Target, the 2',3'-cyclic-nucleotide 3'-phosphodiesterase from Sphaerobolus stellatus: MGRSLWLVPAVDSPSTLALDALVSSLAQEHASPRFIPHVTLASVPDEVTPKQVHDCANSLSPVSFFFEAVCAGTTFYQSIYIAIKETPALKYTQNFVQRKLKVVKETPNFPHMSLCYGEGDRGKIIDNLKEDGKVIDVAGGGVIVAASSMIQAAELWLVDTTGSPDEWNVLLKVFLSDRRD

Starting design, a 66-residue minibinder: SRAEDELYEETLAKQLKTLAVLIKKEAAKGKDTPRLRLYKGIFKQSKKQLGEVEARIAESIAREAQ

Predicted complex (target, then binder):
């Protein structure tokens, strides 16, 4: 229960469209909750204000998510996911947000992007994704998911994740700063 | 950073190679499917991004040589 701060892929990119289509089809096929592809940076205190989120976004640049592997987790909300390479830029972004918003850091949380929630047969689902060509392991490391092996996050979202995913409420969406302007 | 640009370049190059195979396979079905259009869109965007990152890396190398 509580609020989360998400890094969200660029909405109109072809890679985001393909990934969202895959996530949607998995949710439909397995009768599991629908959600927007994202990487969670932190669970944040309810006291965090829109101004604080804007200040974070103004100090941060877009970050690339490099897809390392598709994995099975053990919980409902960490079920089938893309493990994201912890690049210096992503690590900096997460640390900056957590420090700026005074988040009490629990055990280290690895960056990941969920493909499907739930408690289904995760191994079989992943096997099927590989047989269908929707997940392709790359020789030398990395994975291609929905025809992409990386995606750029362009937005920072403050989300109330109380209740089930269909009850989640996006409180604020902010574009990350483009310093090359 | 240059190191992150080099990772980006390597990743895009591998993606483009695999994507070319996926496009050929999908096109062989003889239809202009939504999947084929999406794959082509990703290919076009990735090729543009690859050119941009290669230019950044080349510029970085040129600056260090000075």
């Amino acid at each position: 229960m509580g609020r989360s701060l998400w890094l969200v892929p660029a909405v109109d990119s072809p890679s985001t469209l393909a990934l969202d289509a895959l996530v949607s089809s998995l949710a439909q096929e397995h009768a599991s909750p629908r959600f927007i592809p994202h990487v969670t940076l932190a669970s944040v205190p309810d006291e965090v204000t829109p101004k604080q989120v804007h200040d974070c976004a103004n100090s941060l640049s877009p970050v690339s998510f490099f897809f390392e592997a598709v994995c099975a987790g053990t919980t409902f909300y960490q079920s089938i996911y893309i493990a994201i390479k912890e690049t210096p830029a992503l690590k900096y972004t997460q640390n900056f947000v957590q420090r700026k918003l005074k988040v009490v850091k629990e055990t280290p949380n690895f960056p990941h992007m969920s493909l499907c929630y739930g408690e289904g047969d995760r191994g079989k689902i992943i096997d099927n994704l590989k047989e269908d060509g929707k997940v392709i392991d790359v020789a030398g490391g990395g994975v291609i998911v929905a025809a992409s092996s990386m995606i750029q996050a362009a937005e920072l979202w403050l989300v109330d994740t109380t209740g089930s995913p269909d009850e989640w409420n996006v409180l604020l969406k902010v574009f990350l700063s483009d310093r090359r302007d | 950073s240059r190191a992150e640009d080099e990772l980006y370049e390597e990743t895009l190059a591998k993606q483009l190679k695999t994507l070319a195979v996926l496009i050929k396979k999908e096109a062989a079905k003889g239809k202009d499917t939504p999947r084929l259009r999406l794959y082509k869109g990703i290919f076009k965007q990735s090729k543009k991004q690859l050119g941009e990152v290669e230019a950044r890396i080349a510029e970085s190398i040129a600056r260090e040589a000075q």

The site combined hydrophobic strand residues of the target with neighbouring loops. On the binder's first helix, Leu7, Tyr8 and Thr11 gathered around target Phe66, Gln15 hydrogen-bonded to target Ser149, and Thr18 and Leu22 lay against target Ile144 and Ile136, respectively. The second helix reached target Pro14, Ser15, Ala18 and Ala147.

All structures and binding effects described here were computed, and none is an experimental finding. Each design was made by swapping binder residues in the parent sequence, meaning the best one up to that point, and was judged against it.

## Design 1

Binding with Gln15→Leu/Leu19→Asn/Leu38→Lys was predicted to worsen sharply. In the parent, Gln15 hydrogen-bonded to target Ser149, Leu19 grazed target Ala147, and Leu38 rested on target Ala18. The variant could not be placed reliably, so its contacts were unknown. It had given up a hydrogen-bonding group and made two hydrophobic positions polar, but no single swap could be blamed. The parent sequence was kept.

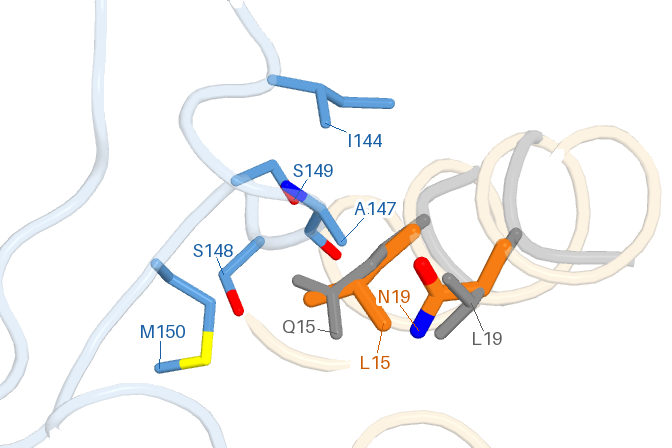
Gln15→Leu/Leu19→Asn laid onto the earlier pose near target Ile144, Ala147 and Ser149, with old side chains gray, new ones orange and target residues blue. Only one of the repeated predictions is pictured each time, with dashes for its possible hydrogen bonds; the text counts only contacts that most of the models share.

## Design 2

In the Leu38→Phe variant, the modelled interaction with the target was greatly strengthened. The binder shifted, and this second-helix position moved from target Ala18 to Gly133, whose lack of a side chain can let a ring lie close. Binder Thr18 gained packing on target Val138 and a hydrogen bond to the Ala139 backbone, while binder Lys14 bonded to the target Gly140 backbone. Binder Thr11 lost its packing on target Phe66, Ser149 and Met150. The benefit may have owed more to the new pose than to the ring itself. This became the parent sequence.

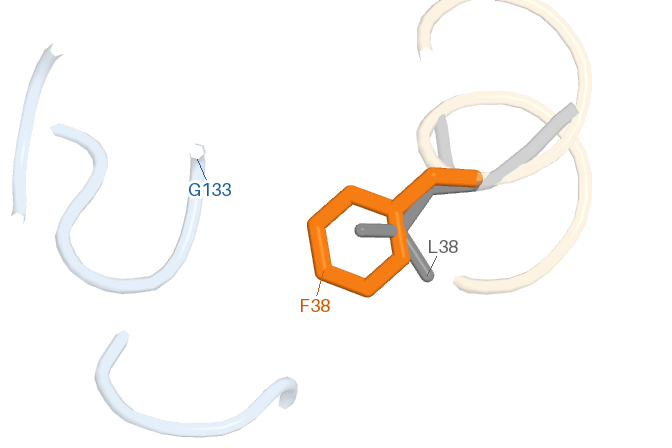
Leu38→Phe beside target Gly133, with the old binder laid onto the new pose.

## Design 3

With Leu7→Phe, the binder was expected to bind much less tightly. Leu7, early in the first helix, had touched both Phe66 and Lys85 of the target, whereas phenylalanine kept only Phe66. A rigid ring probably fitted between the two less well than a branched aliphatic chain. The swap was dropped.

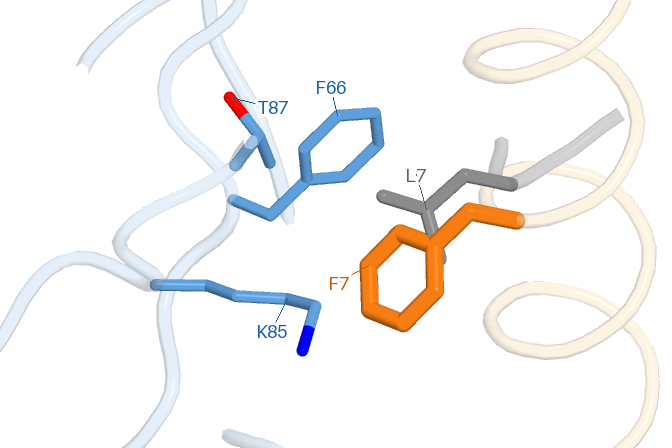
Leu7→Phe near target Phe66, Lys85 and Thr87.

## Design 4

The binder with Thr11→Ile/Asp32→Asn/Arg35→Lys was a stronger predicted hit than its parent. Thr11 had only brushed target Phe66 and Ser149, but isoleucine packed against Phe66, a natural partner for a larger nonpolar side chain. Loop position 32 made no lasting contact either way, and Lys35 retained arginine's hydrogen bond to the target Glu131 backbone. Binder Glu4 also gained packing on target Phe66, and binder Gln45 bonded to the target Ala147 backbone. The swaps could not be credited separately, and all three were carried forward.

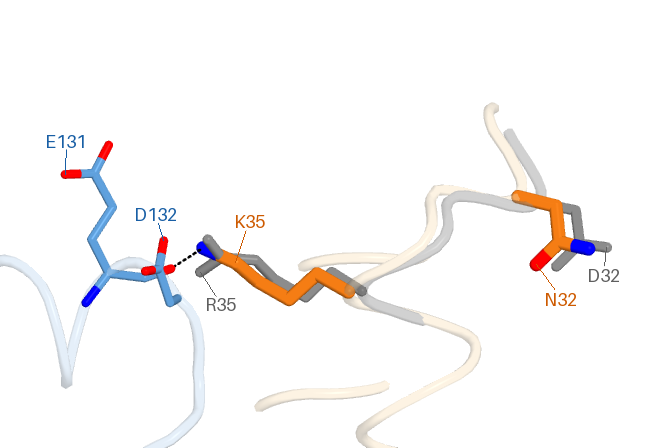
Arg35→Lys/Asp32→Asn near target Glu131 and Asp132.

## Design 5

Binding with Leu19→Gln was computed to deteriorate badly. Both side chains reached from the first helix to target Ile144, and binder Leu22 even gained packing on target Ile136, so the contacts alone did not explain the drop. A plausible cause was the cost of pressing a polar amide against a hydrocarbon surface that offered it no hydrogen bond. Leu19 stayed.

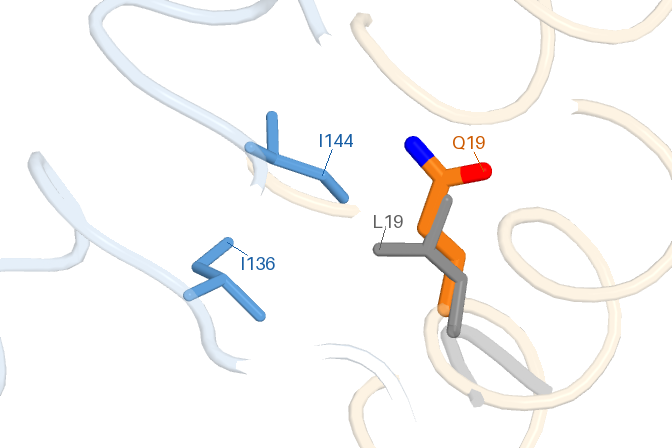
Leu19→Gln beside target Ile136 and Ile144.

## Design 6

In the Phe38→Leu variant, the predicted interaction was strengthened. Leucine lay on target Gly133 as phenylalanine had, and binder Ile42 gained packing on target Ile144. Restoring the starting residue did not restore its old contact with target Ala18, so the shifted pose no longer needed the ring. In this background, the smaller side chain may have let the second helix settle closer. This became the parent sequence.

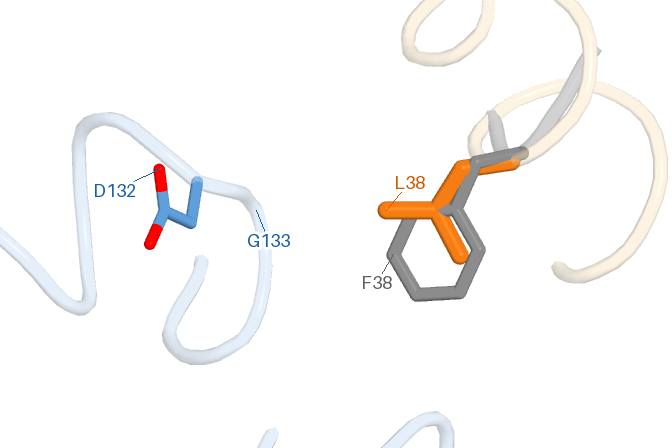
Phe38→Leu near target Asp132 and Gly133.

## Design 7

With Tyr8→Arg, the binder was expected to bind about as tightly as before. Arginine preserved tyrosine's packing on target Phe66 and Met150 and added a hydrogen bond to target Ser64. Binder Ile11 and Leu12 gained contact with target Met150, and binder Lys14 bonded to the target Gly140 backbone. However, binder Glu4 lost its hydrogen bonds and packing with target Ser64. Gains and losses apparently cancelled, and Tyr8 was retained.

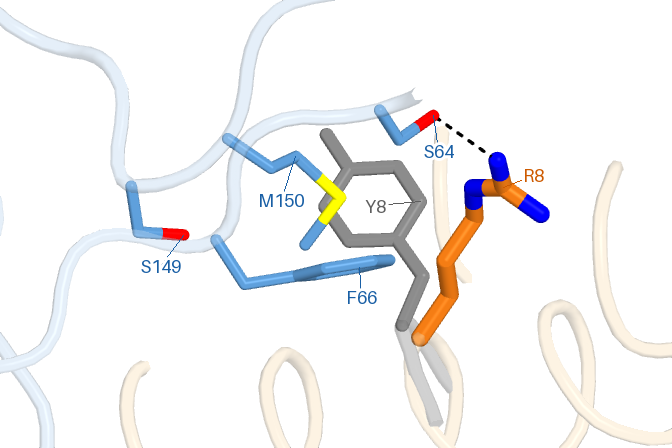
Tyr8→Arg among target Ser64, Phe66 and Met150.

## Design 8

The binder with Leu7→Ile/Gln15→Asn/Leu38→Met was predicted to be a hit comparable to its parent. Each replacement took over its predecessor's role: Ile7 touched target Phe66 and Lys85, Asn15 packed on target Ile144 and hydrogen-bonded to Ser149, and Met38 covered target Gly133. Binder Lys14 gained a bond to the target Gly140 backbone. Conserving each position's chemistry seemed sufficient, at least in combination, but the parent sequence was not replaced.

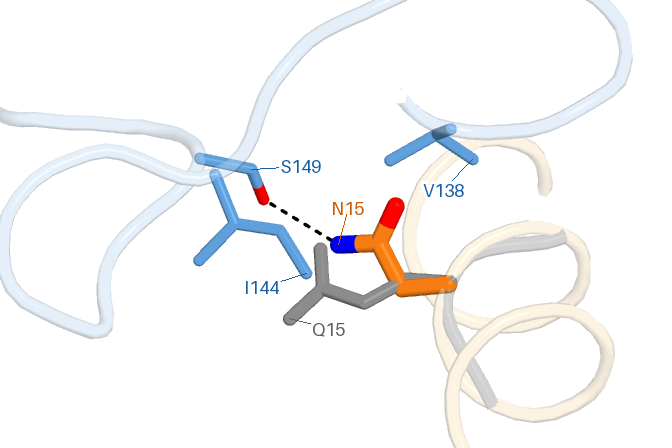
Gln15→Asn near target Val138, Ile144 and Ser149.

## Design 9

Binding with Ile11→Val/Ala13→Pro/Glu54→Lys was predicted to fall steeply. Val11 kept the contact with target Phe66 and added Met150, while positions 13 and 54 had no steady target contact before or after. The pose moved: binder Tyr8 reached target Ser64, but binder Gln15 lost its packing on target Ile144, and Thr18 its packing on target Val138. Proline lacks the backbone NH that a helix needs and may have distorted the first helix, though its effect was not isolated. None of the swaps was kept.

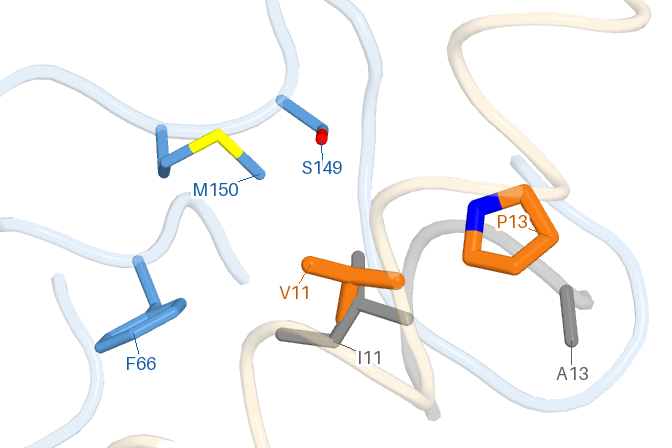
Ile11→Val/Ala13→Pro with target Phe66, Ser149 and Met150.

## Design 10

In the Leu22→Val variant, the computed interaction was preserved. Leu22, late in the first helix, had only skimmed target Ile136, and the shorter valine made no lasting contact. So marginal a contact probably contributed little. The parent sequence stood.

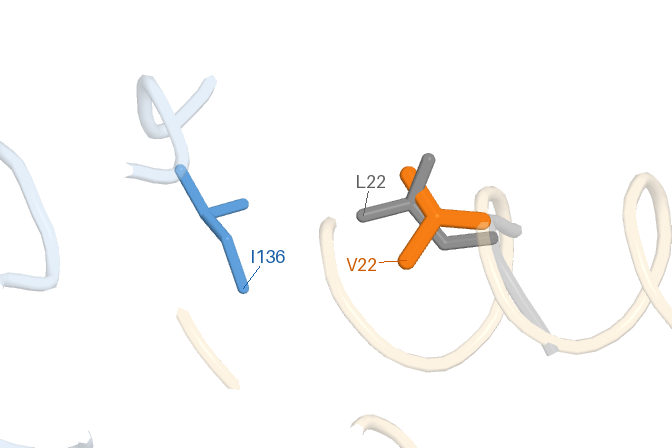
Leu22→Val near target Ile136.

## Design 11

With Leu19→Arg, the binder was expected to bind far less tightly. Leucine had packed against target Ile144, and no dependable pose emerged with arginine. Together with the glutamine result, this suggested that the hydrophobic patch accommodated polar and charged groups poorly. Leu19 remained.

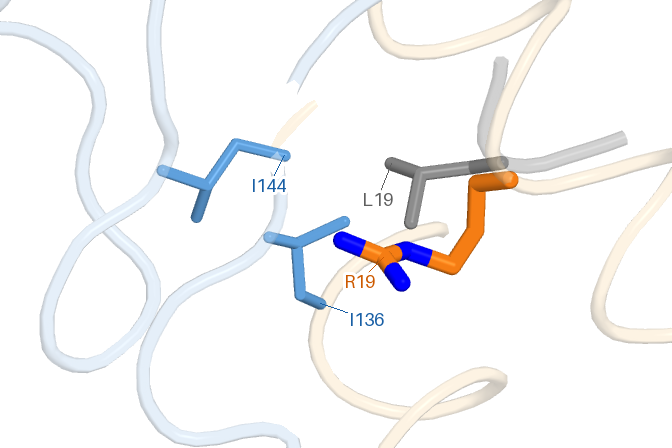
Leu19→Arg with target Ile136 and Ile144.

## Design 12

The binder with Thr18→Val was a much weaker predicted hit than its parent. Threonine had packed on target Val138 and hydrogen-bonded to the Ala139 backbone, while valine met target Ile144 in a shifted pose. Binder Ile11 and Gln15 gained packing along target residues 148 to 150, but binder Glu4 lost its hold on target Ser64. Valine is nearly threonine's shape without the hydroxyl, which suggested that this group helped fix the helix in place. The swap was discarded.

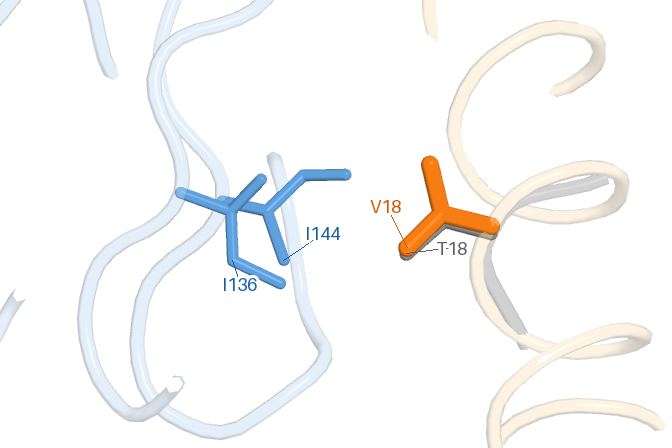
Thr18→Val near target Ile136 and Ile144, with the old binder laid onto the new pose.

## Design 13

Binding with Gln45→Ile was predicted to hold. Gln45, on the second helix, had hydrogen-bonded to the target Ala147 backbone, and isoleucine made no steady contact in its place. The bond was evidently dispensable, perhaps because water could satisfy the same groups. The parent sequence was unchanged.

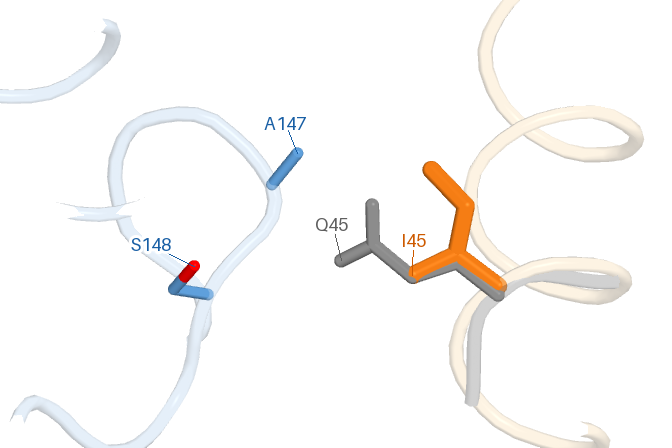
Gln45→Ile beside target Ala147 and Ser148.

## Design 14

In the Leu19→Ile/Lys35→Gln/Tyr39→Asn variant, the modelled interaction was weakened. Ile19 still packed on target Ile144. Gln35 lost lysine's hydrogen bond to the target Glu131 backbone and only grazed that region, while Asn39 scarcely reached target Ile136, which tyrosine had covered. Both losses on the second helix were plausible causes, although a cost from isoleucine's different shape could not be excluded. The swaps were left behind.

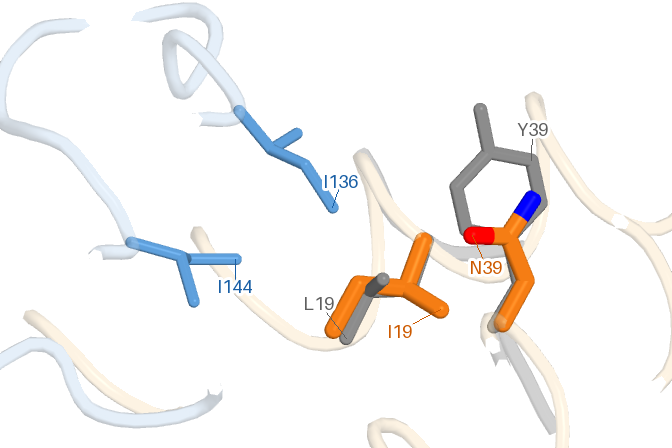
Leu19→Ile/Tyr39→Asn near target Ile136 and Ile144.

## Design 15

With Lys35→Tyr, the binder was expected to bind much more loosely. Tyrosine packed on target Lys134 instead of bonding to the Glu131 backbone, and the pose shifted. Binder Gln15 and Thr18 found new contacts, but binder Glu4 came away from target Ser64. Lysine and arginine had both made the Glu131 bond, whereas glutamine and tyrosine had not, suggesting that a long, positively charged donor suited this spot. Lys35 was kept.

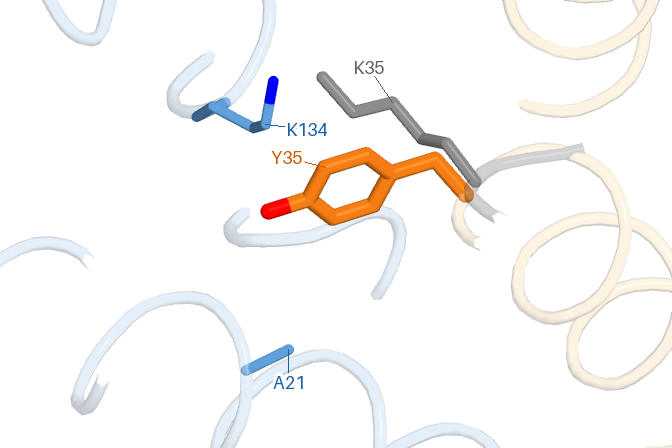
Lys35→Tyr near target Ala21 and Lys134, with the old binder laid onto the new pose.

## Design 16

The binder with Gln45→Glu was predicted to match its parent. Glutamate lacks glutamine's amide donor, and the hydrogen bond to the target Ala147 backbone disappeared with no steady contact replacing it. As with isoleucine, the loss appeared to cost little. Gln45 stayed.

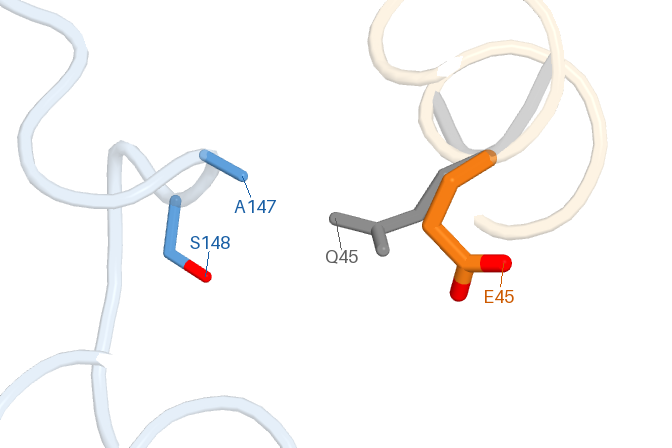
Gln45→Glu beside target Ala147 and Ser148.

## Design 17

Binding with Ile42→Leu was computed to remain about the same. Ile42, on the second helix, had packed on both Ile144 and Ala147 of the target, and leucine kept only Ala147. Similar hydrophobic bulk seemed adequate even without the Ile144 contact. The parent sequence was retained.

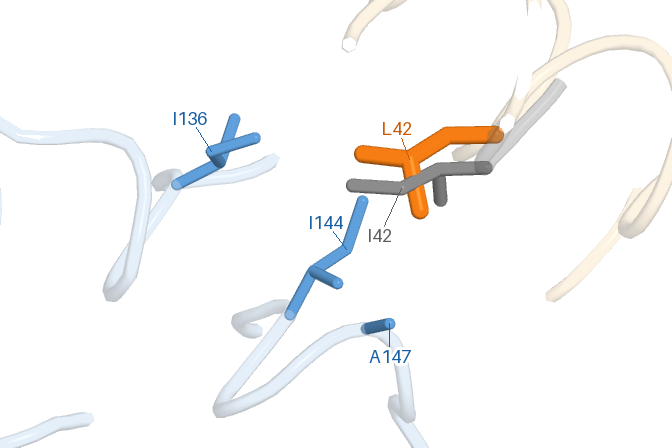
Ile42→Leu among target Ile136, Ile144 and Ala147.

## The resulting binder

The best overall was design 6, which was predicted to bind far better than the start, with a confidently modelled interface. Because position 38 had returned to leucine, its only net swaps were Thr11→Ile/Asp32→Asn/Arg35→Lys.

Final sequence: SRAEDELYEEILAKQLKTLAVLIKKEAAKGKNTPKLRLYKGIFKQSKKQLGEVEARIAESIAREAQ

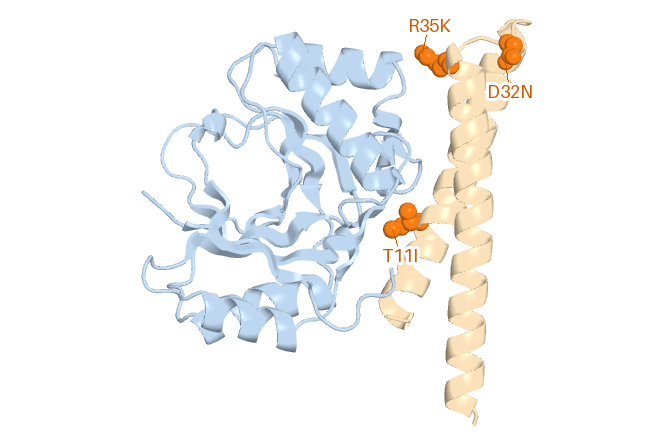
The whole final complex, with the target pale blue, the binder pale orange and side chains that differ from the start as orange spheres.

## What this target wants

The predictions favored hydrophobic packing on two target patches. Around Phe66, that meant an aliphatic side chain at binder position 7 that also reached target Lys85, isoleucine at 11, and tyrosine or arginine at 8. Around target Ile136 and Ile144, it meant leucine at binder position 19, supported by Tyr39 and by isoleucine or leucine at 42. Leucine at 38 was preferred to phenylalanine over target Gly133 in the final background.

The favored designs also held the target through hydrogen bonds, from binder Thr18 to the Ala139 backbone, from a basic residue at binder position 35 to the Glu131 backbone, and from an amide at 15 to Ser149. Binder Glu4 bonded to target Ser64, though arginine at 8 appeared able to take over that role. Binder positions 22 and 45 tolerated the swaps tried.

The predictions argued against polar or charged residues at binder position 19, removing the hydroxyl at 18, phenylalanine at 7 and tyrosine at 35. Proline within the first helix was also suspect, though it was tested only alongside other swaps.